A binder for this site has to cover a mixed surface of strands and loops, where nonpolar side chains lie among charged ones. Burying the former is favorable, but any polar group stripped of water along the way needs a new partner. The target is the UPF0125 protein GXP23_05470 from Gammaproteobacteria, or possibly one domain of it.

Target sequence: MSDLSNYSSKDATTIHVEVIFALPDEQTVIEVELPGQATVDDAIRQSKIMEKYPEIDLEINKTGIFGKLTKRDTVLHPDDRVEIYRPLIADPKAIRKQRAKIRGKLKDY

The starting design is an 81-residue helical minibinder: SERLRRFRRILRENPAGQQAFYELVMEDPDAAAYVENEGDGPDASAERQLARFAAVSEERRQRILALFEPEERREIERLAQ

The two are predicted to dock like this:
């Protein structure tokens, strides 16, 4: 059976993506169907993965697609896998604070 | 490039490995600041991950490689050269 052209005519504008969150001894993969032009943020919201893992905070947990760190407003392609990463032990707020300080100095310069 | 696409495919099939390479990049404050603000294309991201893998201690590399199948370990080591 190799009849691809007639089976997918109904939802040509929808895409299928995955949302994952990996813990040391467990991983969760959630499949999501979204409209075309949907973003990383849309996939995370639709997946409801943050209800399963309330500790996820998108101000702290970075996101990516197949290992590439990605902004939440990035438009998805079919079969993308949105990844929510565990934070490092280091404090991301300290890193952000340091970068803001450097930016302020460059601005004055 | 073909080399960087092979690496990305290995990581695609191994979420724990992918997390480990993410951690390698984010442990370098300069790399973390760059990718957080600017983002990377897929080849640049893969190259950064491989460069960090080559730069850490042999003990750390072996712990990361243990997350992969033996043939994948050899390929990662080759790709990091």
């Amino acid at each position: 059976m190799s009849d691809l052209s007639n089976y997918s005519s109904k939802d040509a504008t929808t895409i299928h993506v995955e949302v994952i969150f990996a813990l040391p001894d467990e991983q969760t993969v959630i499949e999501v169907e979204l409209p075309g032009q949907a973003t990383v943020d849309d996939a995370i919201r639709q997946s409801k993965i943050m209800e399963k893992y309330p500790e996820i905070d998108l101000e702290i947990n970075k996101t990516g697609i197949f290992g590439k760190l990605t902004k939440r407003d990035t438009v998805l392609h079919p079969d993308d896998r949105v990844e929510i990463y565990r934070p490092l032990i280091a404090d991301p707020k300290a890193i952000r604070k340091q970068r803001a300080k450097i930016r302020g100095k460059l601005k004055d310069y | 490039s073909e080399r960087l696409r092979r690496f990305r495919r290995i990581l695609r099939e191994n979420p724990a490995g992918q997390q480990a390479f993410y951690e390698l990049v984010m442990e370098d404050p300069d790399a973390a600041a760059y990718v957080e603000n600017e983002g990377d294309g897929p080849d640049a991201s893969a190259e950064r991950q491989l460069a960090r893998f080559a730069a850490v201690s042999e003990e750390r590399r072996q712990r990361i490689l243990a997350l992969f199948e033996p043939e994948e370990r050899r390929e990662i080591e080759r790709l990091a050269q």

All structures and changes in binding described here are predictions, not measurements. Each trial mutates the best design so far and is compared with it. At the outset, the binder has no reliably modelled position on the target.

Trial 1 makes E23Y in the binder's second helix, where the glutamate has no assignable contacts. The mutation is predicted to be harmful. The aromatic variant also lacks a dependable pose, so contacts cannot explain the result.

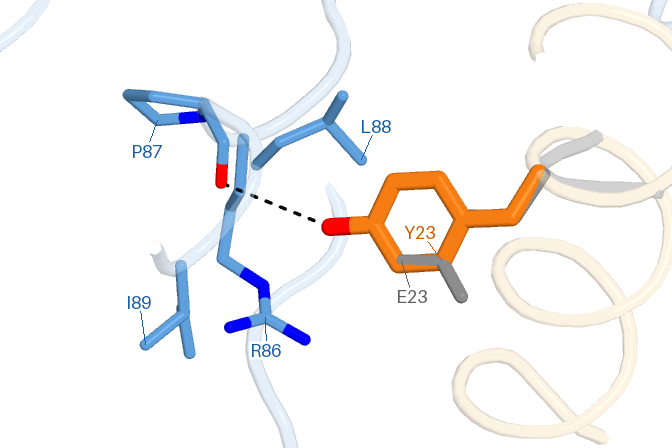
E23Y near target R86, P87, L88 and I89, with the old side chain gray, the new one orange and target residues blue. The close-ups each come from a single predicted structure, whose polar contacts are dashed; only those that persist from model to model count as bonds in the text.

Trial 2 tries R12Y in the first helix, again with no known partners for the old residue. This is predicted to diminish binding. The placement stays uncertain, leaving the cause open.

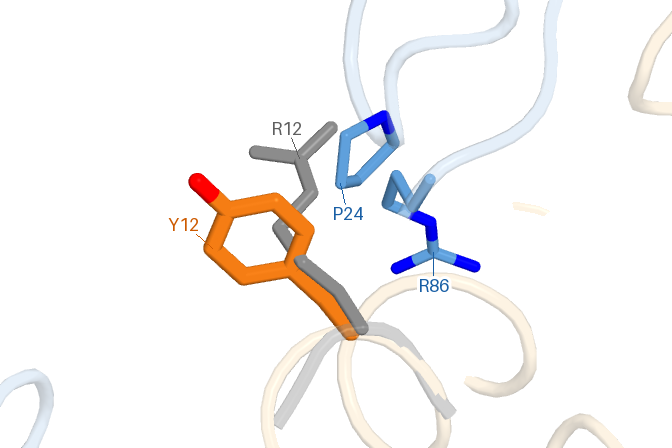
R12Y with target P24 and R86.

Trial 3 returns to the unplaced glutamate with E23Q, which removes its charge but keeps its size. The change is predicted to be harmful, and there is still no trustworthy interface to interpret.

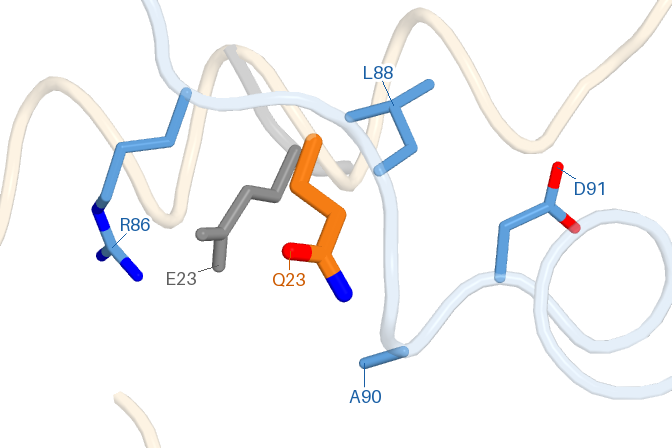
E23Q with target R86, L88, A90 and D91.

Trial 4 reverses a charge in the third helix with E36R, at another residue without established contacts. It is predicted to boost binding and is carried forward. A credible pose now appears, with R36 against target L69. Arginine's aliphatic stem may suit the leucine, though one contact hardly explains why the whole binder settles.

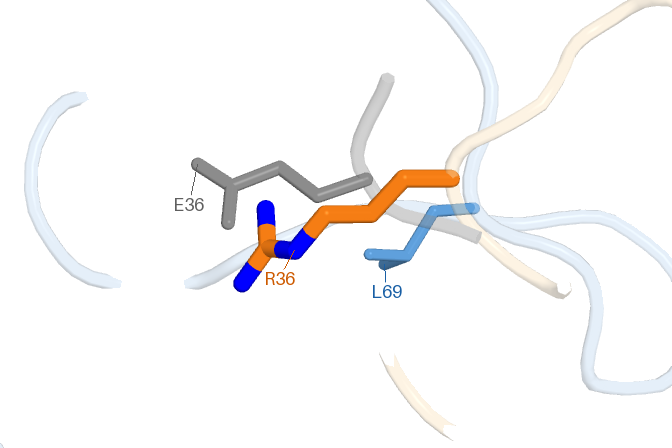
E36R beside target L69.

Trial 5 makes P15L near the start of the second helix, where the proline rests on target I20 and Q27. Predicted binding is greatly diminished, and the pose becomes unreliable. Leucine is also nonpolar, so its shape or the loss of proline's rigidity may be responsible.

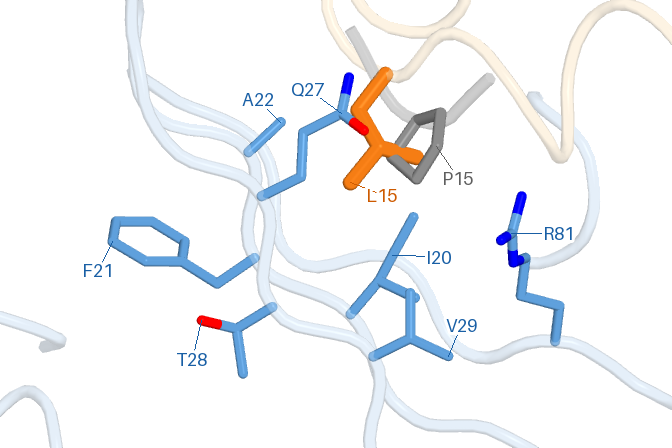
P15L with target I20, A22, Q27 and their neighbors.

Trial 6 tests Q19F. The glutamine lies against target Y85 and R86 and hydrogen-bonds to the R86 backbone. The swap is predicted to be very harmful, leaving no convincing pose. A phenyl ring cannot make that bond and probably leaves a backbone group unsatisfied.

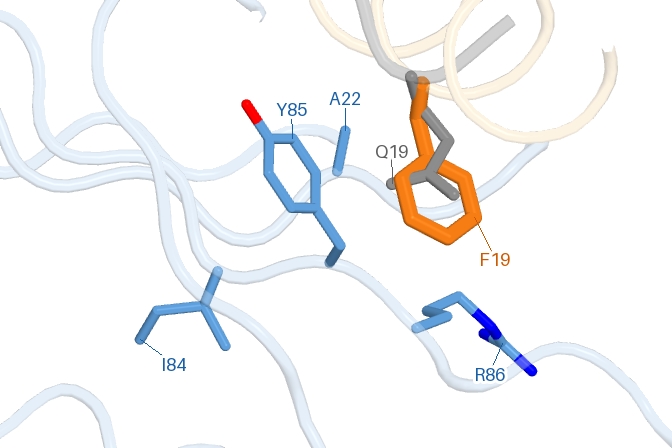
Q19F with target A22, I84, Y85 and R86.

Trial 7 introduces L11M in the first helix, where the leucine only grazes target R81. The mutation is predicted to be helpful and is kept. The backbone of M11 now hydrogen-bonds to R81, and binder Q18 and Q49 both meet target G67. In exchange, binder Y22 leaves target L69, and binder E38 and S45 lose hydrogen bonds to target K68 and F66, respectively. Since the new bond uses the main chain, flexible methionine probably acts indirectly, by letting the helices reseat.

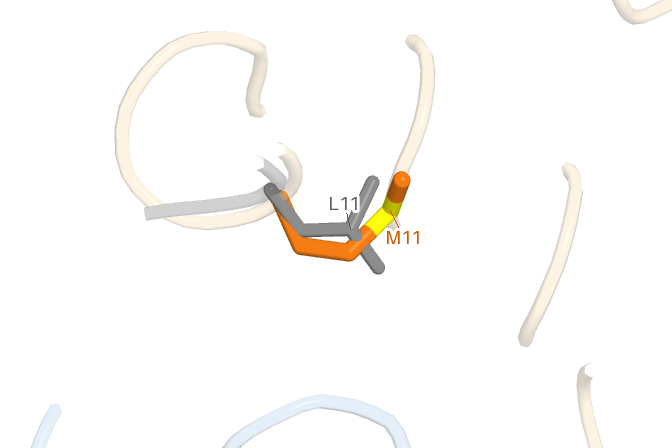
L11M, with no target residue near enough to draw.

Trial 8 shortens a side chain by one methylene with Q18N. The glutamine touches target F66, G67 and E83. This is predicted to diminish binding sharply, and the binder loses its defined placement. The amide survives, so reach is the likely problem.

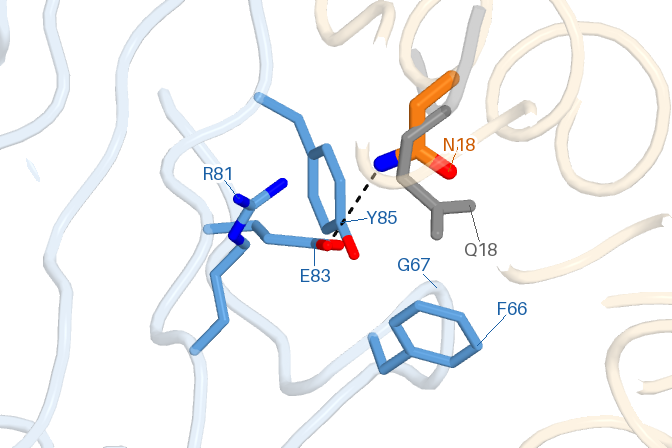
Q18N with target F66, G67, R81, E83 and Y85.

Trial 9 combines P15I/R36E. The proline contacts target I20 and Q27, and the arginine contacts target L69. Together they are predicted to boost binding greatly, and both carry forward. I15 keeps proline's partners, adds target A22 and hydrogen-bonds through its backbone to Q27. The restored E36 still touches L69, now joined by binder V35, while binder Q19 gains target A22. Isoleucine, branched nearer the backbone than leucine, may fit this patch better, but the two mutations cannot be credited separately.

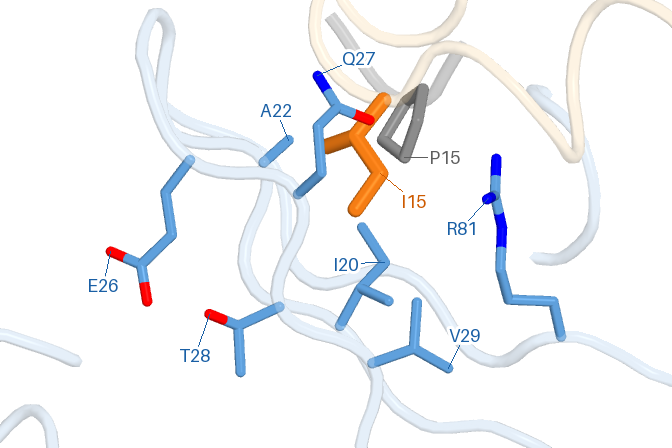
P15I with target I20, A22, Q27 and surrounding residues.

Trial 10 applies Y22N to a second-helix tyrosine that leans on target Y85. A large loss of binding is predicted, with no secure pose remaining. A short amide presumably cannot replace the broad surface of a ring.

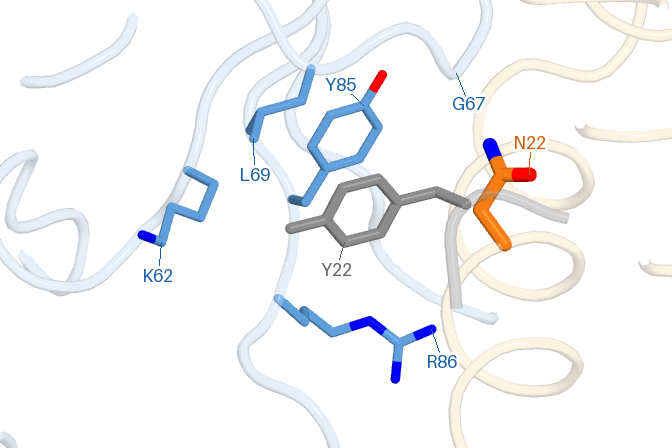
Y22N with target Y85 and nearby K62, G67, L69 and R86.

Trial 11 pairs I15V/A16S. The isoleucine covers target I20, A22 and Q27, and the alanine touches target P24. The pair is predicted to be strongly harmful. V15 retains the same partners, and S16 hydrogen-bonds to the backbone of target L23 and P24. Binder Y22 gains target L88, but binder M26 and V35 leave target L69, and binder Q49 leaves target G67. The new hydrogen bonds apparently do not repay the lost packing, though either mutation could be the cause.

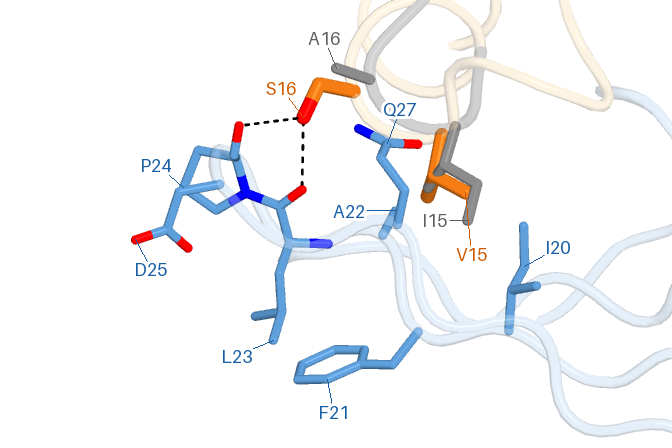
I15V/A16S with target I20, A22, L23, P24, Q27 and neighbors.

Trial 12 makes M26N, replacing a second-helix methionine that spans target L69 and L88. It is predicted to diminish binding severely, and the pose is no longer dependable. Asparagine is probably too short and polar to bridge two leucines.

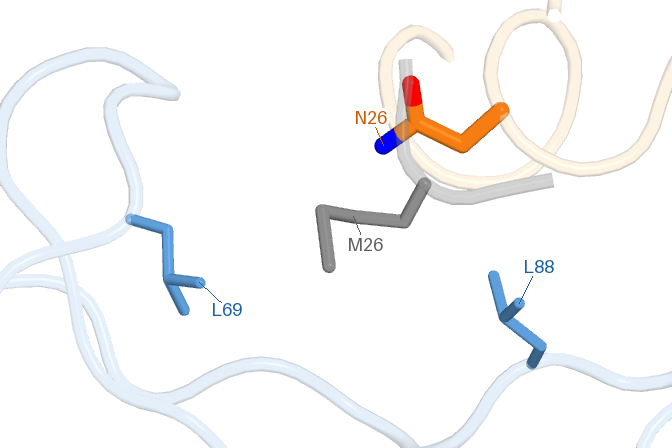
M26N with target L69 and L88.

Trial 13 tests E13F in the first helix, where the glutamate just brushes target Q27. The prediction is that this is very harmful, with no clear placement left. So slight a contact does not explain the loss.

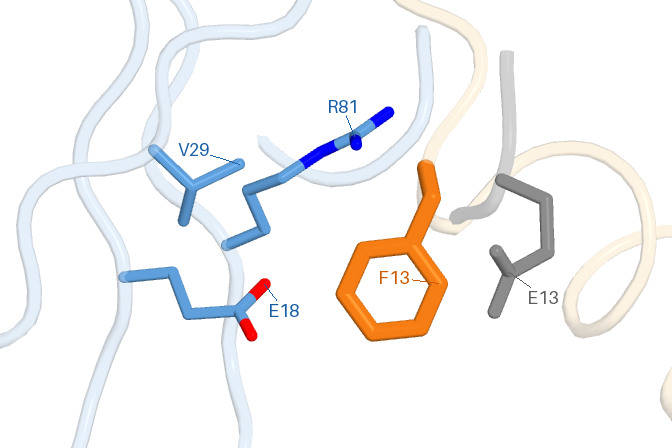
E13F with target E18, V29 and R81.

Trial 14 moves to the fourth helix with Q49L. The glutamine hydrogen-bonds to the backbone of target F66 and lies against target G67. Leucine is predicted to diminish binding greatly and yields no reliable pose. As at binder position 19, a hydrocarbon probably fails to satisfy the target's exposed backbone.

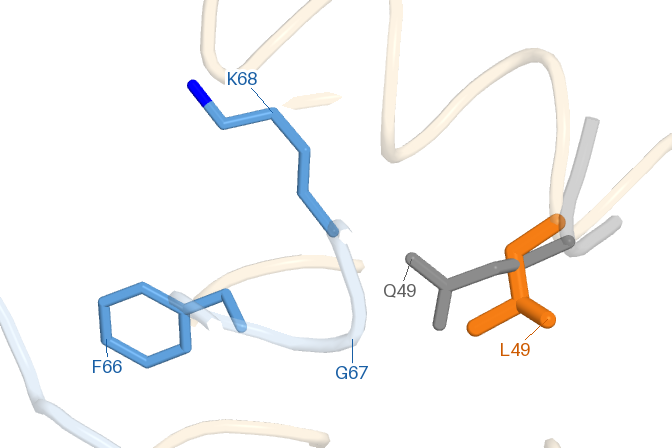
Q49L with target F66, G67 and K68.

Trial 15 tries Y22M, again at the tyrosine touching target Y85. This is predicted to be highly harmful. The binder shifts, and M22 reaches target G67, L69 and Y85. Binder M26 gains target K62 and Y85, and binder E27 gains target L88. However, binder I15 loses its hydrogen bond to target Q27, binder A16 leaves target P24, and binder Q18 leaves target F66. Taken with the asparagine result, this suggests that the ring holds the helix in register, which extra contacts cannot make up for.

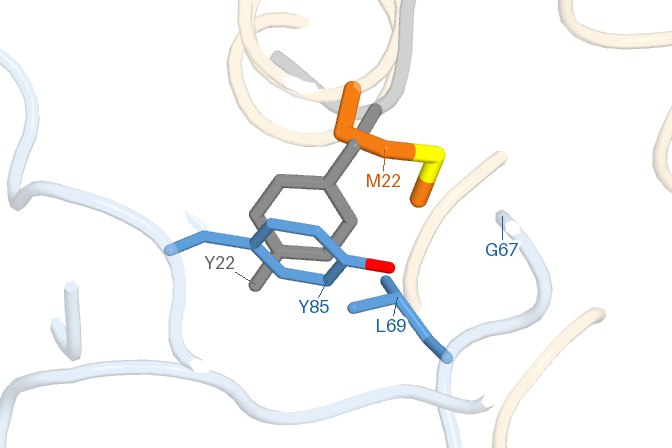
Y22M with target G67, L69 and Y85.

Trial 16 combines I15M/Q18M. The isoleucine sits on target I20, A22 and Q27, and the glutamine on target F66, G67 and E83. Binding is predicted to fall steeply, and no credible pose emerges. Losing either the branched shape or the amide could be to blame.

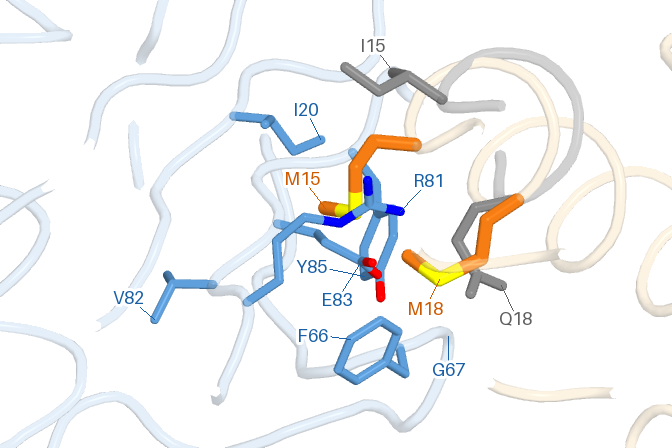
I15M/Q18M with target I20, F66, G67, E83 and nearby residues.

Trial 17 makes E36V, where the glutamate rests on target L69. The mutation is predicted to be very harmful. V36 has no lasting contact with the target, although the backbone of binder D40 gains a hydrogen bond to target K68. Both glutamate and arginine reach L69, so length seems to matter more than hydrophobicity. Valine is also a poorer helix former.

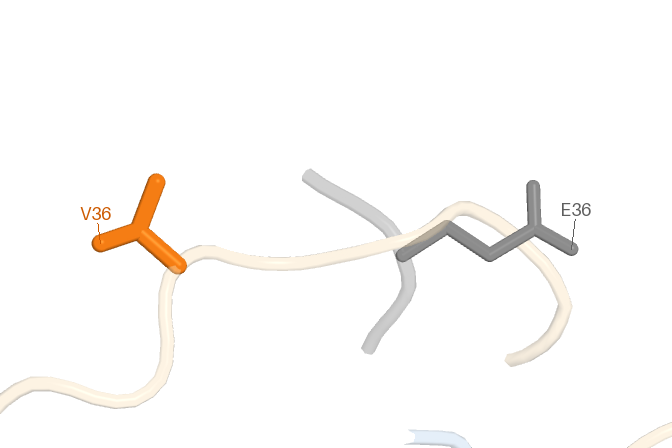
E36V, with no target residue within drawing range.

Trial 18 joins R12Y/Q18N. In this design the arginine forms a salt bridge with target E18, lies against target F66 and hydrogen-bonds to the backbone of target D79, while its own backbone bonds to target R81. The glutamine touches target F66, G67 and E83. The pair is predicted to diminish binding greatly, and the placement becomes uncertain. Tyrosine cannot form the salt bridge, and asparagine probably falls short. Each was also unfavorable alone in an earlier design.

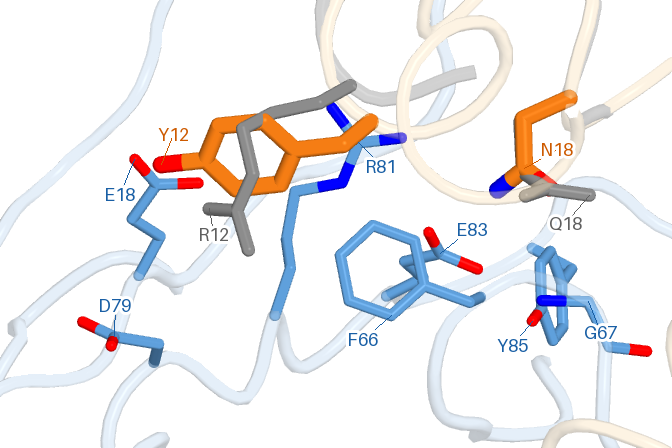
R12Y/Q18N with target E18, F66, G67, D79, R81, E83 and Y85.

The best design overall comes from trial 9. It differs from the start only by L11M/P15I, since position 36 has returned to glutamate, yet it has a confidently modelled interface and far better predicted binding.

Final sequence: SERLRRFRRIMRENIAGQQAFYELVMEDPDAAAYVENEGDGPDASAERQLARFAAVSEERRQRILALFEPEERREIERLAQ

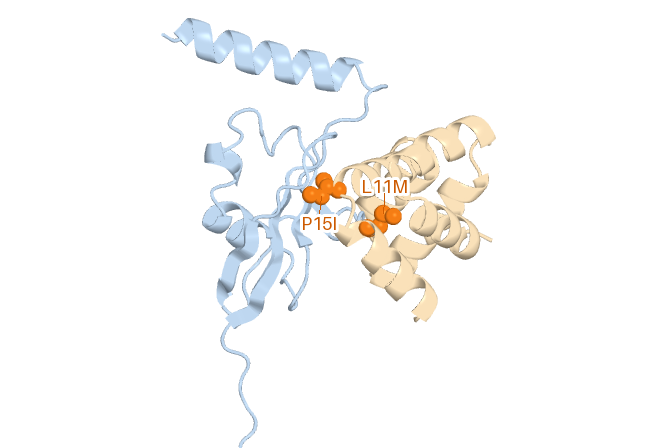
The final complex, with the target pale blue, the binder pale orange and side chains that differ from the start as orange spheres.

The predictions favor a binder whose second helix carries most of the interface. They prefer isoleucine at binder position 15 against target I20, A22 and Q27, with alanine beside it on target P24. Further along, they favor an aromatic ring at 22 on target Y85 and a long nonpolar side chain at 26 across target L69 and L88. Glutamines suit 18, 19 and 49: the first reaches target F66, G67 and E83, and the others bond to the backbone of target R86 and F66. The flanking helices do best with methionine at 11, arginine at 12 to pair with target E18, and a long side chain at 36 to reach target L69.

The predictions disfavor shortening these side chains, replacing backbone-binding amides with hydrocarbons, and putting aromatic rings at binder positions 12, 13 or 23. They also caution against valuing new contacts that come at the cost of the existing fit.